How can a small helical protein hold on to a surface where greasy side chains lie among arginines? The first call for nonpolar cover, while the second need water or polar partners. That is the problem posed by this site on a DNA polymerase ligase (LigD)-like protein from Pseudokineococcus, shown here in what may be a single domain.

Target sequence: MRPSFVLHDHRRPTHHLDLRLEEDGVLRSWALPRGLPGRAGDRRLAVAVPDHDLDHLAYEDDDKSVADTGWWEEHSRDERRLVLTLHGRGAPRRYALVRTSRDWLLLLTTQQP

The starting minibinder, 63 residues long: RRAERRARLRRLSRAEQRELFERYARLAAKDELTPDQVDDFAELADDFAYTPEEYRFIDEVHQ

The two are predicted to dock like this:
């Protein structure tokens, strides 16, 4: 019923986070070289990367660990943007993913649940 | 008509383009951009949204 997400802390080739959202039987994935935005109006690069199998939700190795996990919900979506809330280990946080011509931006929205 | 949108935006100075990008980024955080403004924002973002390190990361991942 509730789709899962994981935020991986990934140390190779350079340190970054990976955001993975369960949808349609796969993990839609973005690499986040600067991680999640922390303040309203902040924006960070999100690079779309290939989907992963669902068994990757709990995957860890020497270079990759689970930094956060839980479930996500869609607030709105159109061709170029997805507004979603991540329900992880802490307070829920709402973000906008906006597709740019080169890749994506991840923004922390001003309204929070 | 991405090419037409890009040409229109580039008739603005670089400073004006950056100011417009920042205005639209604030609207994006409120989910208040119209569809046409989202397209402008996406074009402006290519030049203004990312740090030099982030541009290099995009190129490395997709090359």
């Amino acid at each position: 019923m509730r789709p899962s997400f994981v935020l991986h802390d990934h140390r190779r080739p350079t340190h970054h986070l990976d955001l993975r959202l369960e949808e349609d039987g796969v993990l839609r994935s973005w690499a986040l070289p600067r991680g999640l935005p922390g303040r309203a109006g902040d924006r960070r690069l999100a690079v779309a990367v290939p989907d992963h199998d669902l068994d990757h939700l709990a995957y860890e190795d020497d270079d990759k660990s689970v930094a956060d996990t839980g479930w996500w919900e869609e607030h709105s979506r159109d061709e170029r943007r997805l507004v979603l809330t991540l329900h992880g280990r802490g307070a829920p946080r709402r973000y906008a993913l906006v597709r740019t011509s080169r890749d994506w931006l991840l923004l922390l929205t001003t309204q929070q649940p | 008509r991405r090419a037409e949108r890009r040409a229109r935006l580039r008739r603005l100075s670089r400073a004006e383009q950056r100011e417009l990008f920042e205005r639209y980024a604030r609207l994006a955080a409120k989910d208040e951009l119209t569809p046409d403004q989202v397209d402008d924002f996406a074009e402006l973002a290519d030049d203004f949204a990312y740090t030099p390190e982030e541009y290099r990361f995009i190129d490395e991942v997709h090359q």

All structures here are computed, and each effect comes from comparing modelled interfaces, not from measurement. Every mutation is made in the binder and judged against the running best, initially the starting design.

## Trial 1: K30Y

Q: What happens when K30Y puts an aromatic ring on helix 2?

A: The predicted effect is negative. Tyrosine rests against target T110 as lysine did, while binder F57 loses touch with target L45. The ring finds no new partner and gives up a flexible, charged side chain, which may be the cost.

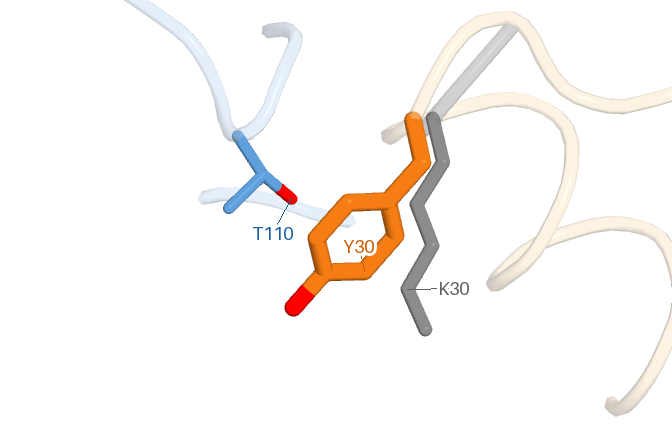
K30Y beside target T110, with the old side chain gray, the new one orange and target residues blue. Each close-up shows one of several predicted models, with close polar atoms joined by dashes; the description keeps to bonds found in a majority of the models.

## Trial 2: Y55W

Q: How does Y55W, a larger ring on helix 4, fare?

A: Predicted affinity is lower. Both rings lie against target R102, but with tryptophan, binder D46 stops packing on that arginine, and binder E54 and F57 lose contacts with target L45. The bulkier ring may unsettle its neighbours.

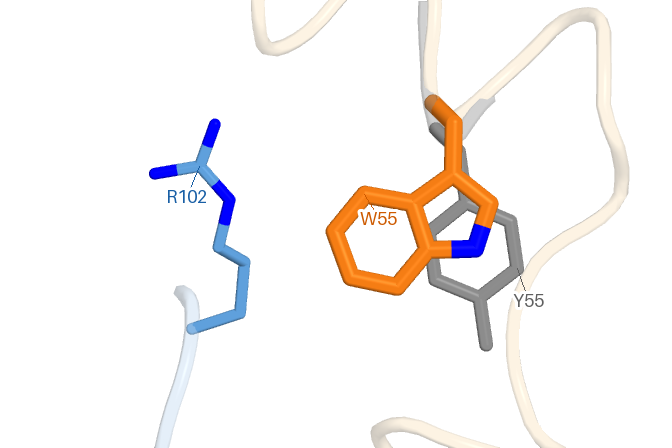
Y55W with target R102.

## Trial 3: E54D

Q: What comes of shortening an acid on helix 4 with E54D?

A: It is predicted to improve binding. Aspartate keeps the salt bridge to target R34 and the packing on target L45. It gives up packing on R34 and a hydrogen bond to the L45 backbone, and binder F57 also leaves L45. Those losses do not explain a gain, though a shorter side chain may sacrifice less freedom in forming the bridge. E54D joins the running best.

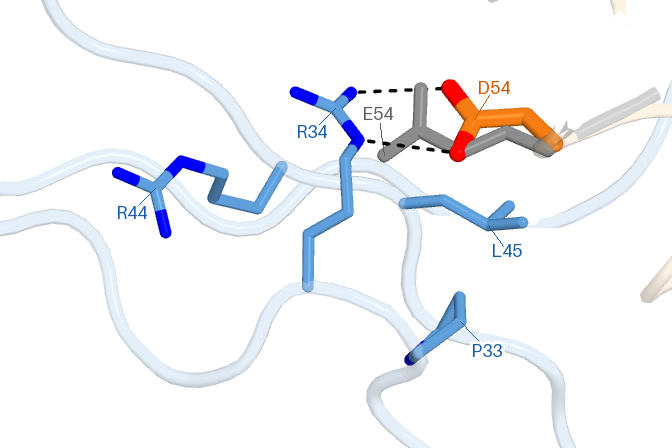
E54D with target P33, R34, R44 and L45.

## Trial 4: D31L

Q: What does D31L do in the loop after helix 2?

A: It is predicted to be harmless, with no clear benefit. Aspartate hydrogen-bonds to target S76, pairs with R81 and touches V83. Leucine keeps only V83 and adds target T109, while binder L33 loses its backbone hydrogen bond to R81. Nonpolar packing seems to offset the lost polar bonds. D31 stays.

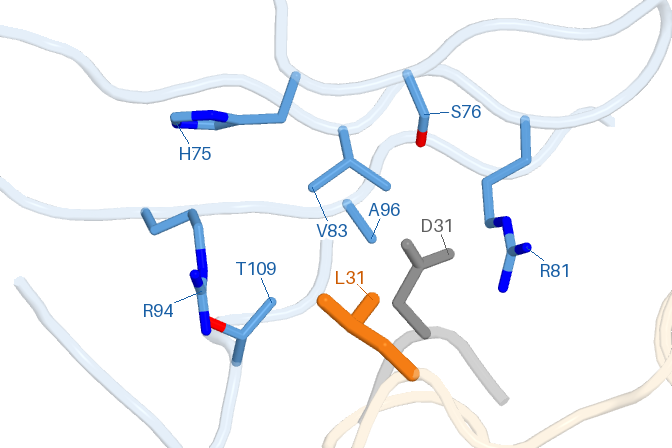
D31L among target S76, R81, V83 and T109.

## Trial 5: I58P

Q: How does helix 4 respond to I58P?

A: The mutation is predicted to impair binding. Isoleucine sits on target L45, whereas proline meets target P13. Binder Y55 gains contacts, but F57 and V61 leave target V47, and H62 loses its hydrogen bond to target D103. Proline lacks the backbone NH that a helix uses, so it probably displaces this segment.

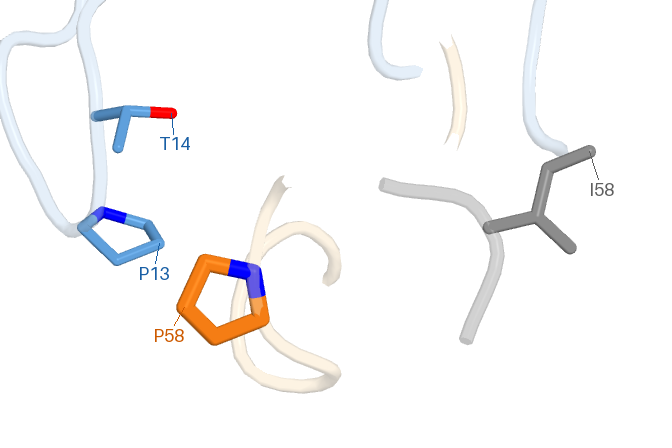
I58P near target P13 and T14, with the old binder laid onto the new pose.

## Trial 6: K30I

Q: What about a branched hydrocarbon at position 30, through K30I?

A: Predicted affinity is lower. Isoleucine touches target T110 just as lysine does, so the contacts offer no explanation. As with tyrosine, losing a long, charged side chain may matter.

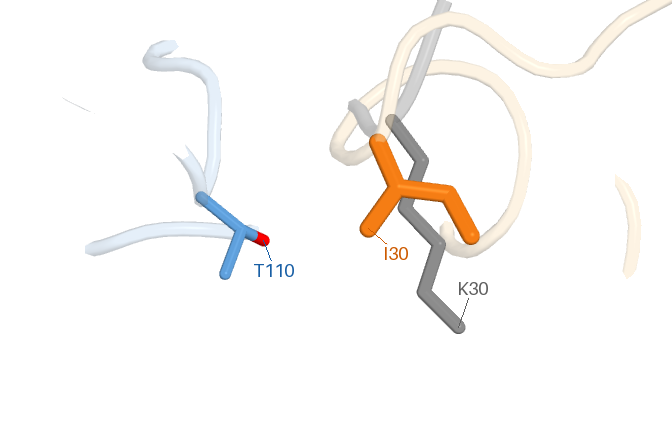
K30I next to target T110.

## Trial 7: F41Y

Q: What follows when F41Y adds a hydroxyl on helix 3?

A: The predicted effect is strongly negative. Either ring packs on target V98 and L105, and the mutant even gains a salt bridge from binder D31 to target R94. The likely trouble is the hydroxyl, which is costly to strip of water and finds no hydrogen-bond partner on this greasy patch.

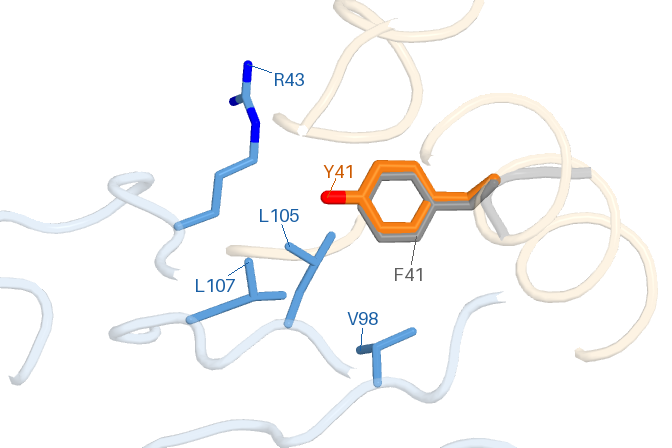
F41Y with target R43, V98, L105 and L107.

## Trial 8: I58W

Q: What does the large ring of I58W bring?

A: Predicted affinity is about the same. Tryptophan trades target L45 for V47 and R102 and hydrogen-bonds to target D103, which binder H62 releases. Binder A42 also gains bonds to target S101. The exchanges appear to cancel, suggesting that this position tolerates bulk if the helix is preserved. I58 stays.

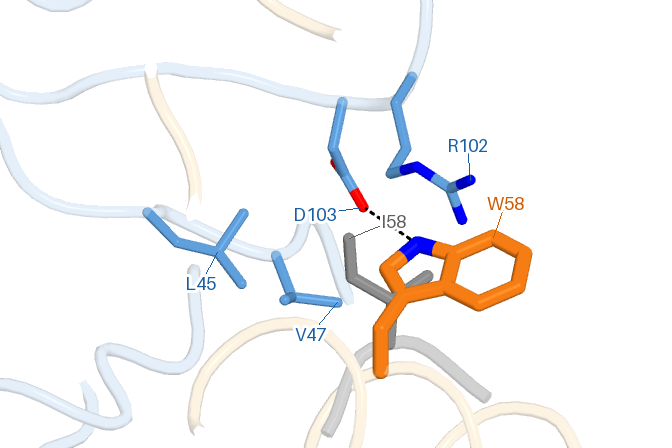
I58W among target L45, V47, R102 and D103.

## Trial 9: E60D

Q: How does E60D, another shortened acid on helix 4, turn out?

A: The predicted effect is neutral. Glutamate only grazes target P13 and T14, and aspartate has no lasting contact, so little seems to be at stake. E60 is kept.

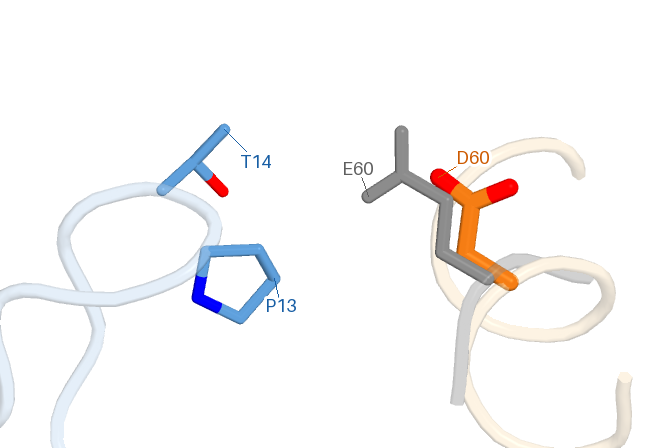
E60D near target P13 and T14.

## Trial 10: A49V

Q: What is the effect of A49V in the loop after helix 3?

A: It is predicted to diminish binding. Valine leans on target L105 as alanine does, and binder A42 gains hydrogen bonds to target S101. The contacts do not account for the drop, but a branched side chain may fit this loop poorly.

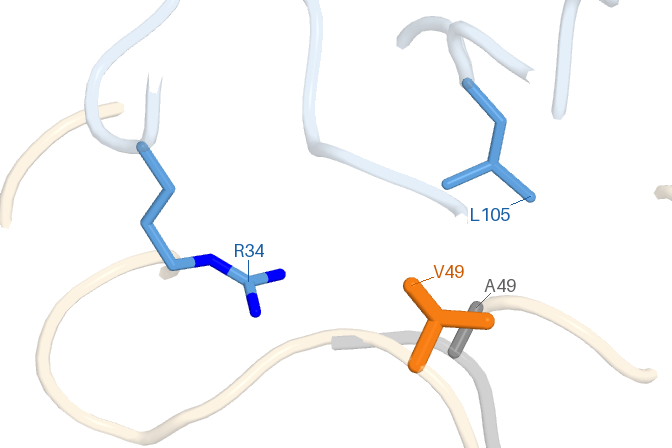
A49V with target R34 and L105.

## Trial 11: V61N

Q: How does the end of helix 4 take to the amide of V61N?

A: The change is predicted to be harmful. Valine covers target V47, while asparagine makes no stable contact, and binder H62 loses its bond to target D103. A polar amide is probably a poor partner for the methyl groups of V47.

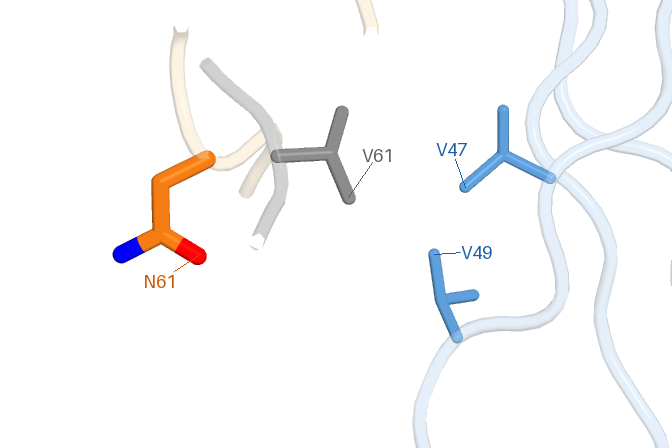
V61N near target V47 and V49.

## Trial 12: F57K

Q: What happens when F57K exchanges a ring for a positive charge?

A: Predicted affinity is much lower. Phenylalanine spans target H16, A31, P33 and V47, but lysine reaches only P33. The bond from binder H62 to target D103 also goes. A slender, charged chain apparently cannot cover this broad, mostly nonpolar surface.

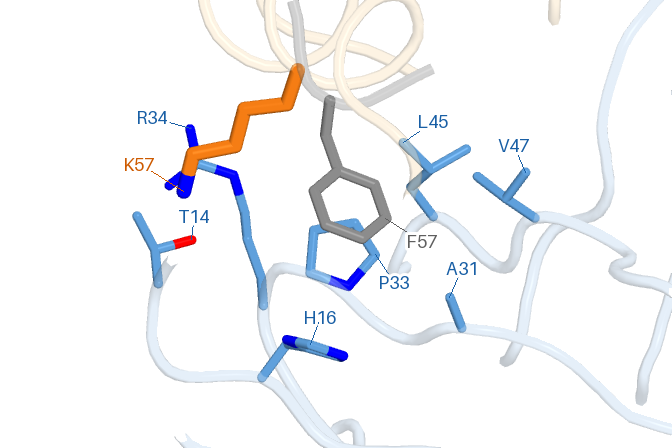
F57K among target H16, A31, P33 and V47.

## Trial 13: D39S

Q: What does D39S, which removes a charge from helix 3, do?

A: It is predicted to be harmless. Aspartate forms a salt bridge with target R80, which serine merely brushes. The bridge may be worth little because water competes for both charges. The running best retains D39.

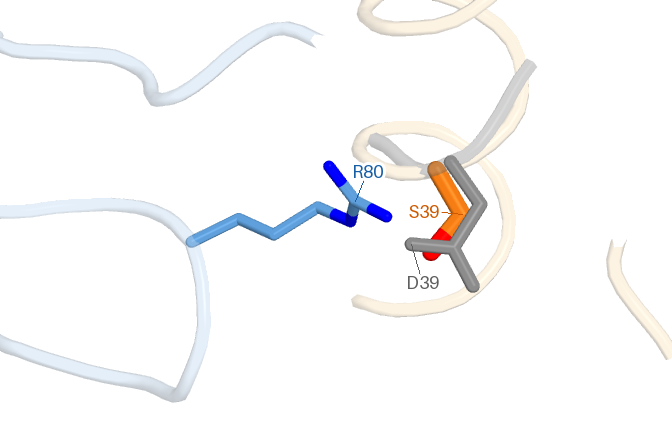
D39S beside target R80.

## Trial 14: F21N

Q: How does F21N on helix 2 compare with the running best?

A: It is predicted to impair binding severely. Phenylalanine makes only light contact with target R43 here, and asparagine hydrogen-bonds to it. However, binder E43 loses its bond to target S101, and D46 swaps the target R102 backbone for S101. These shifts hardly explain so large a drop; perhaps the ring supports the binder's own fold.

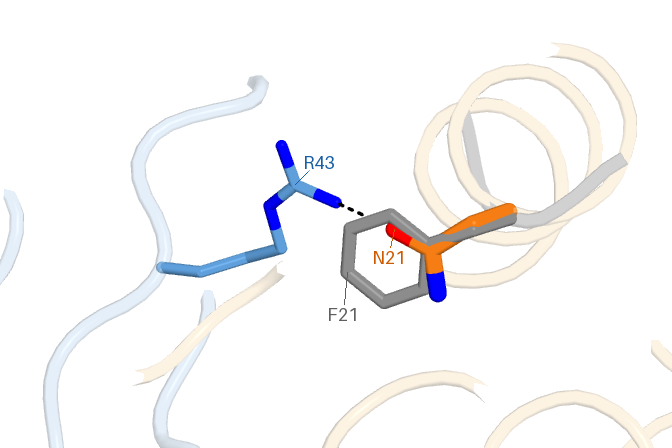
F21N with target R43.

## Trial 15: V38W

Q: What results from enlarging a helix 3 side chain with V38W?

A: It is predicted to boost binding. Valine reaches only target R80, while tryptophan extends over R80, R81 and V98. Binder A42 gains a backbone hydrogen bond with target S101, though L33 loses one to R81. A broad ring suits both arginine side chains and nonpolar neighbours, which plausibly explains the gain. V38W is carried forward alongside E54D.

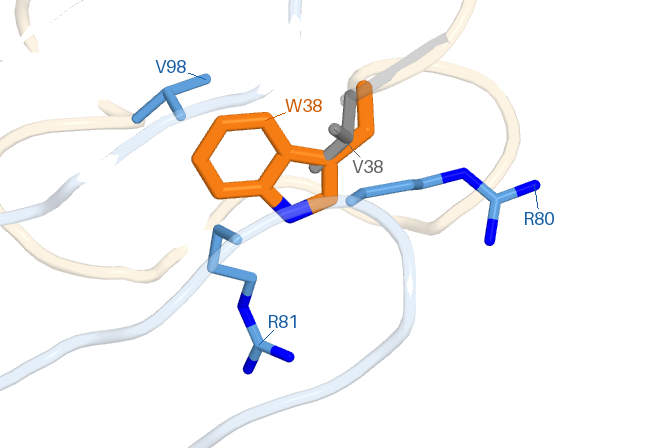
V38W against target R80, R81 and V98.

## Trial 16: Y55F

Q: What happens when Y55F removes a hydroxyl?

A: The predicted effect is positive. The ring still lies on target R102, and the unchanged contacts leave the reason open. Together with the tryptophan result, this suggests that a compact ring without a polar group fits best. Y55F enters the running best.

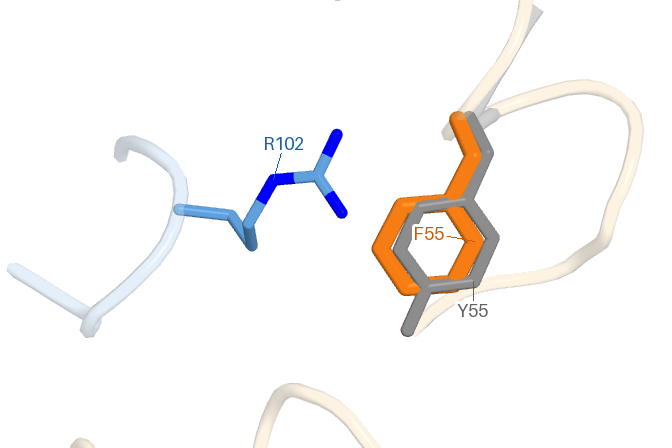
Y55F with target R102.

## Trial 17: E22D

Q: What does shortening an acid on helix 2 with E22D do?

A: It is predicted to be very harmful. The salt bridge to target R43 survives, and binder A25 now touches R43. Elsewhere, binder D31 loses target S76, W38 loses R80 and A42 loses T100. Holding the bridge with a shorter arm may pull the binder out of position.

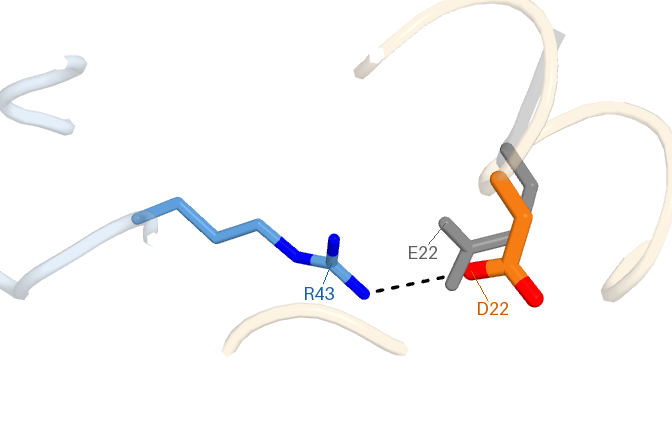
E22D beside target R43.

## Trial 18: K30R

Q: How does K30R, one base for another, perform?

A: Predicted affinity is essentially unchanged. Arginine packs against target T110, which lysine only skims in the running best. Since tyrosine and isoleucine also touch T110 yet fare worse, a long, positive side chain seems to count for more than that contact. K30 remains.

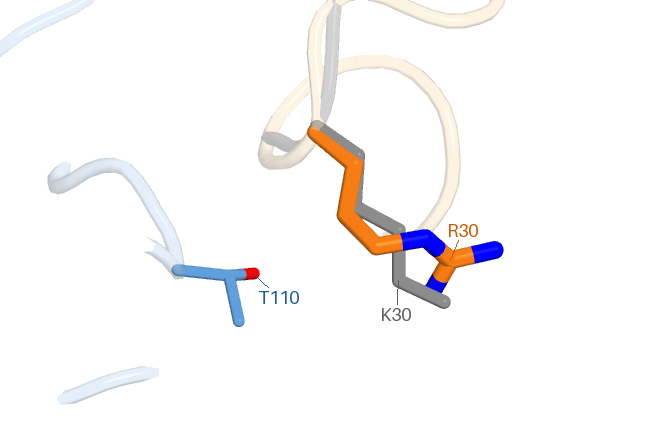
K30R next to target T110.

## Trial 19: Y50S

Q: What follows when Y50S keeps a hydroxyl but drops the ring, in the loop before helix 4?

A: It is predicted to diminish binding sharply. Tyrosine packs on target L45, T100 and L105 and hydrogen-bonds to T100 and the backbone of target W104. Serine retains only a faint touch on L45. The ring evidently both fills the space and carries the hydroxyl to its partners.

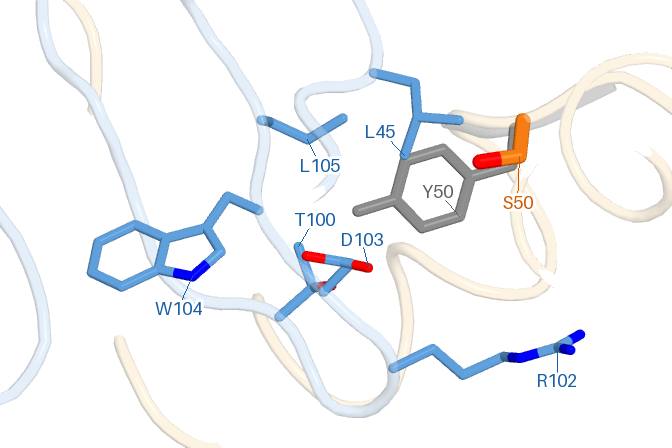
Y50S among target L45, T100, W104 and L105.

## What the target asks of a binder

The best design overall is V38W/E54D/Y55F, with a predicted affinity far higher than at the start and a confidently modelled interface.

Final sequence: RRAERRARLRRLSRAEQRELFERYARLAAKDELTPDQWDDFAELADDFAYTPEDFRFIDEVHQ

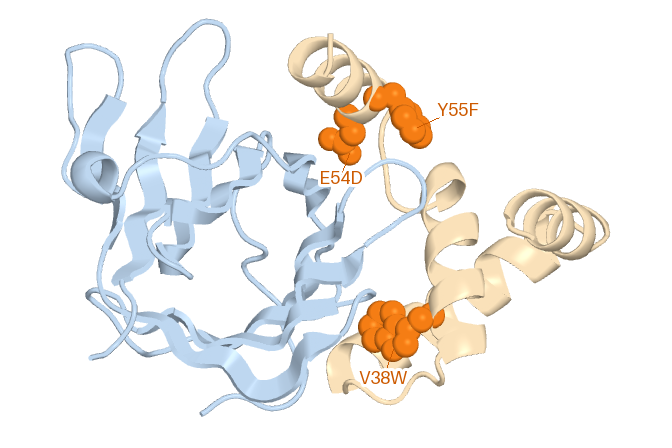
The final complex, with the target pale blue, the binder pale orange and the side chains that differ from the start as orange spheres.

The predictions favor an interface carried by aromatic rings. Binder F41 needs a plain ring on the nonpolar patch at target L105, F57 a ring across target H16, A31, P33 and V47, and Y50 a ring whose hydroxyl reaches target T100 and the W104 backbone. Binder W38 and F55 lie against target arginines, and F21 matters despite its modest contact with target R43.

Among the acids, the preferred length depends on position: glutamate at binder 22 for target R43, and aspartate at 54 for target R34. Binder positions 31, 39 and 60 tolerate the substitutions tried. Elsewhere, the predictions favor lysine or arginine at 30, alanine at 49, isoleucine or tryptophan at 58 and valine at 61. They argue against a hydroxyl at 41, tryptophan at 55, proline at 58, and polar replacements for the side chains that cover the target's greasy surface.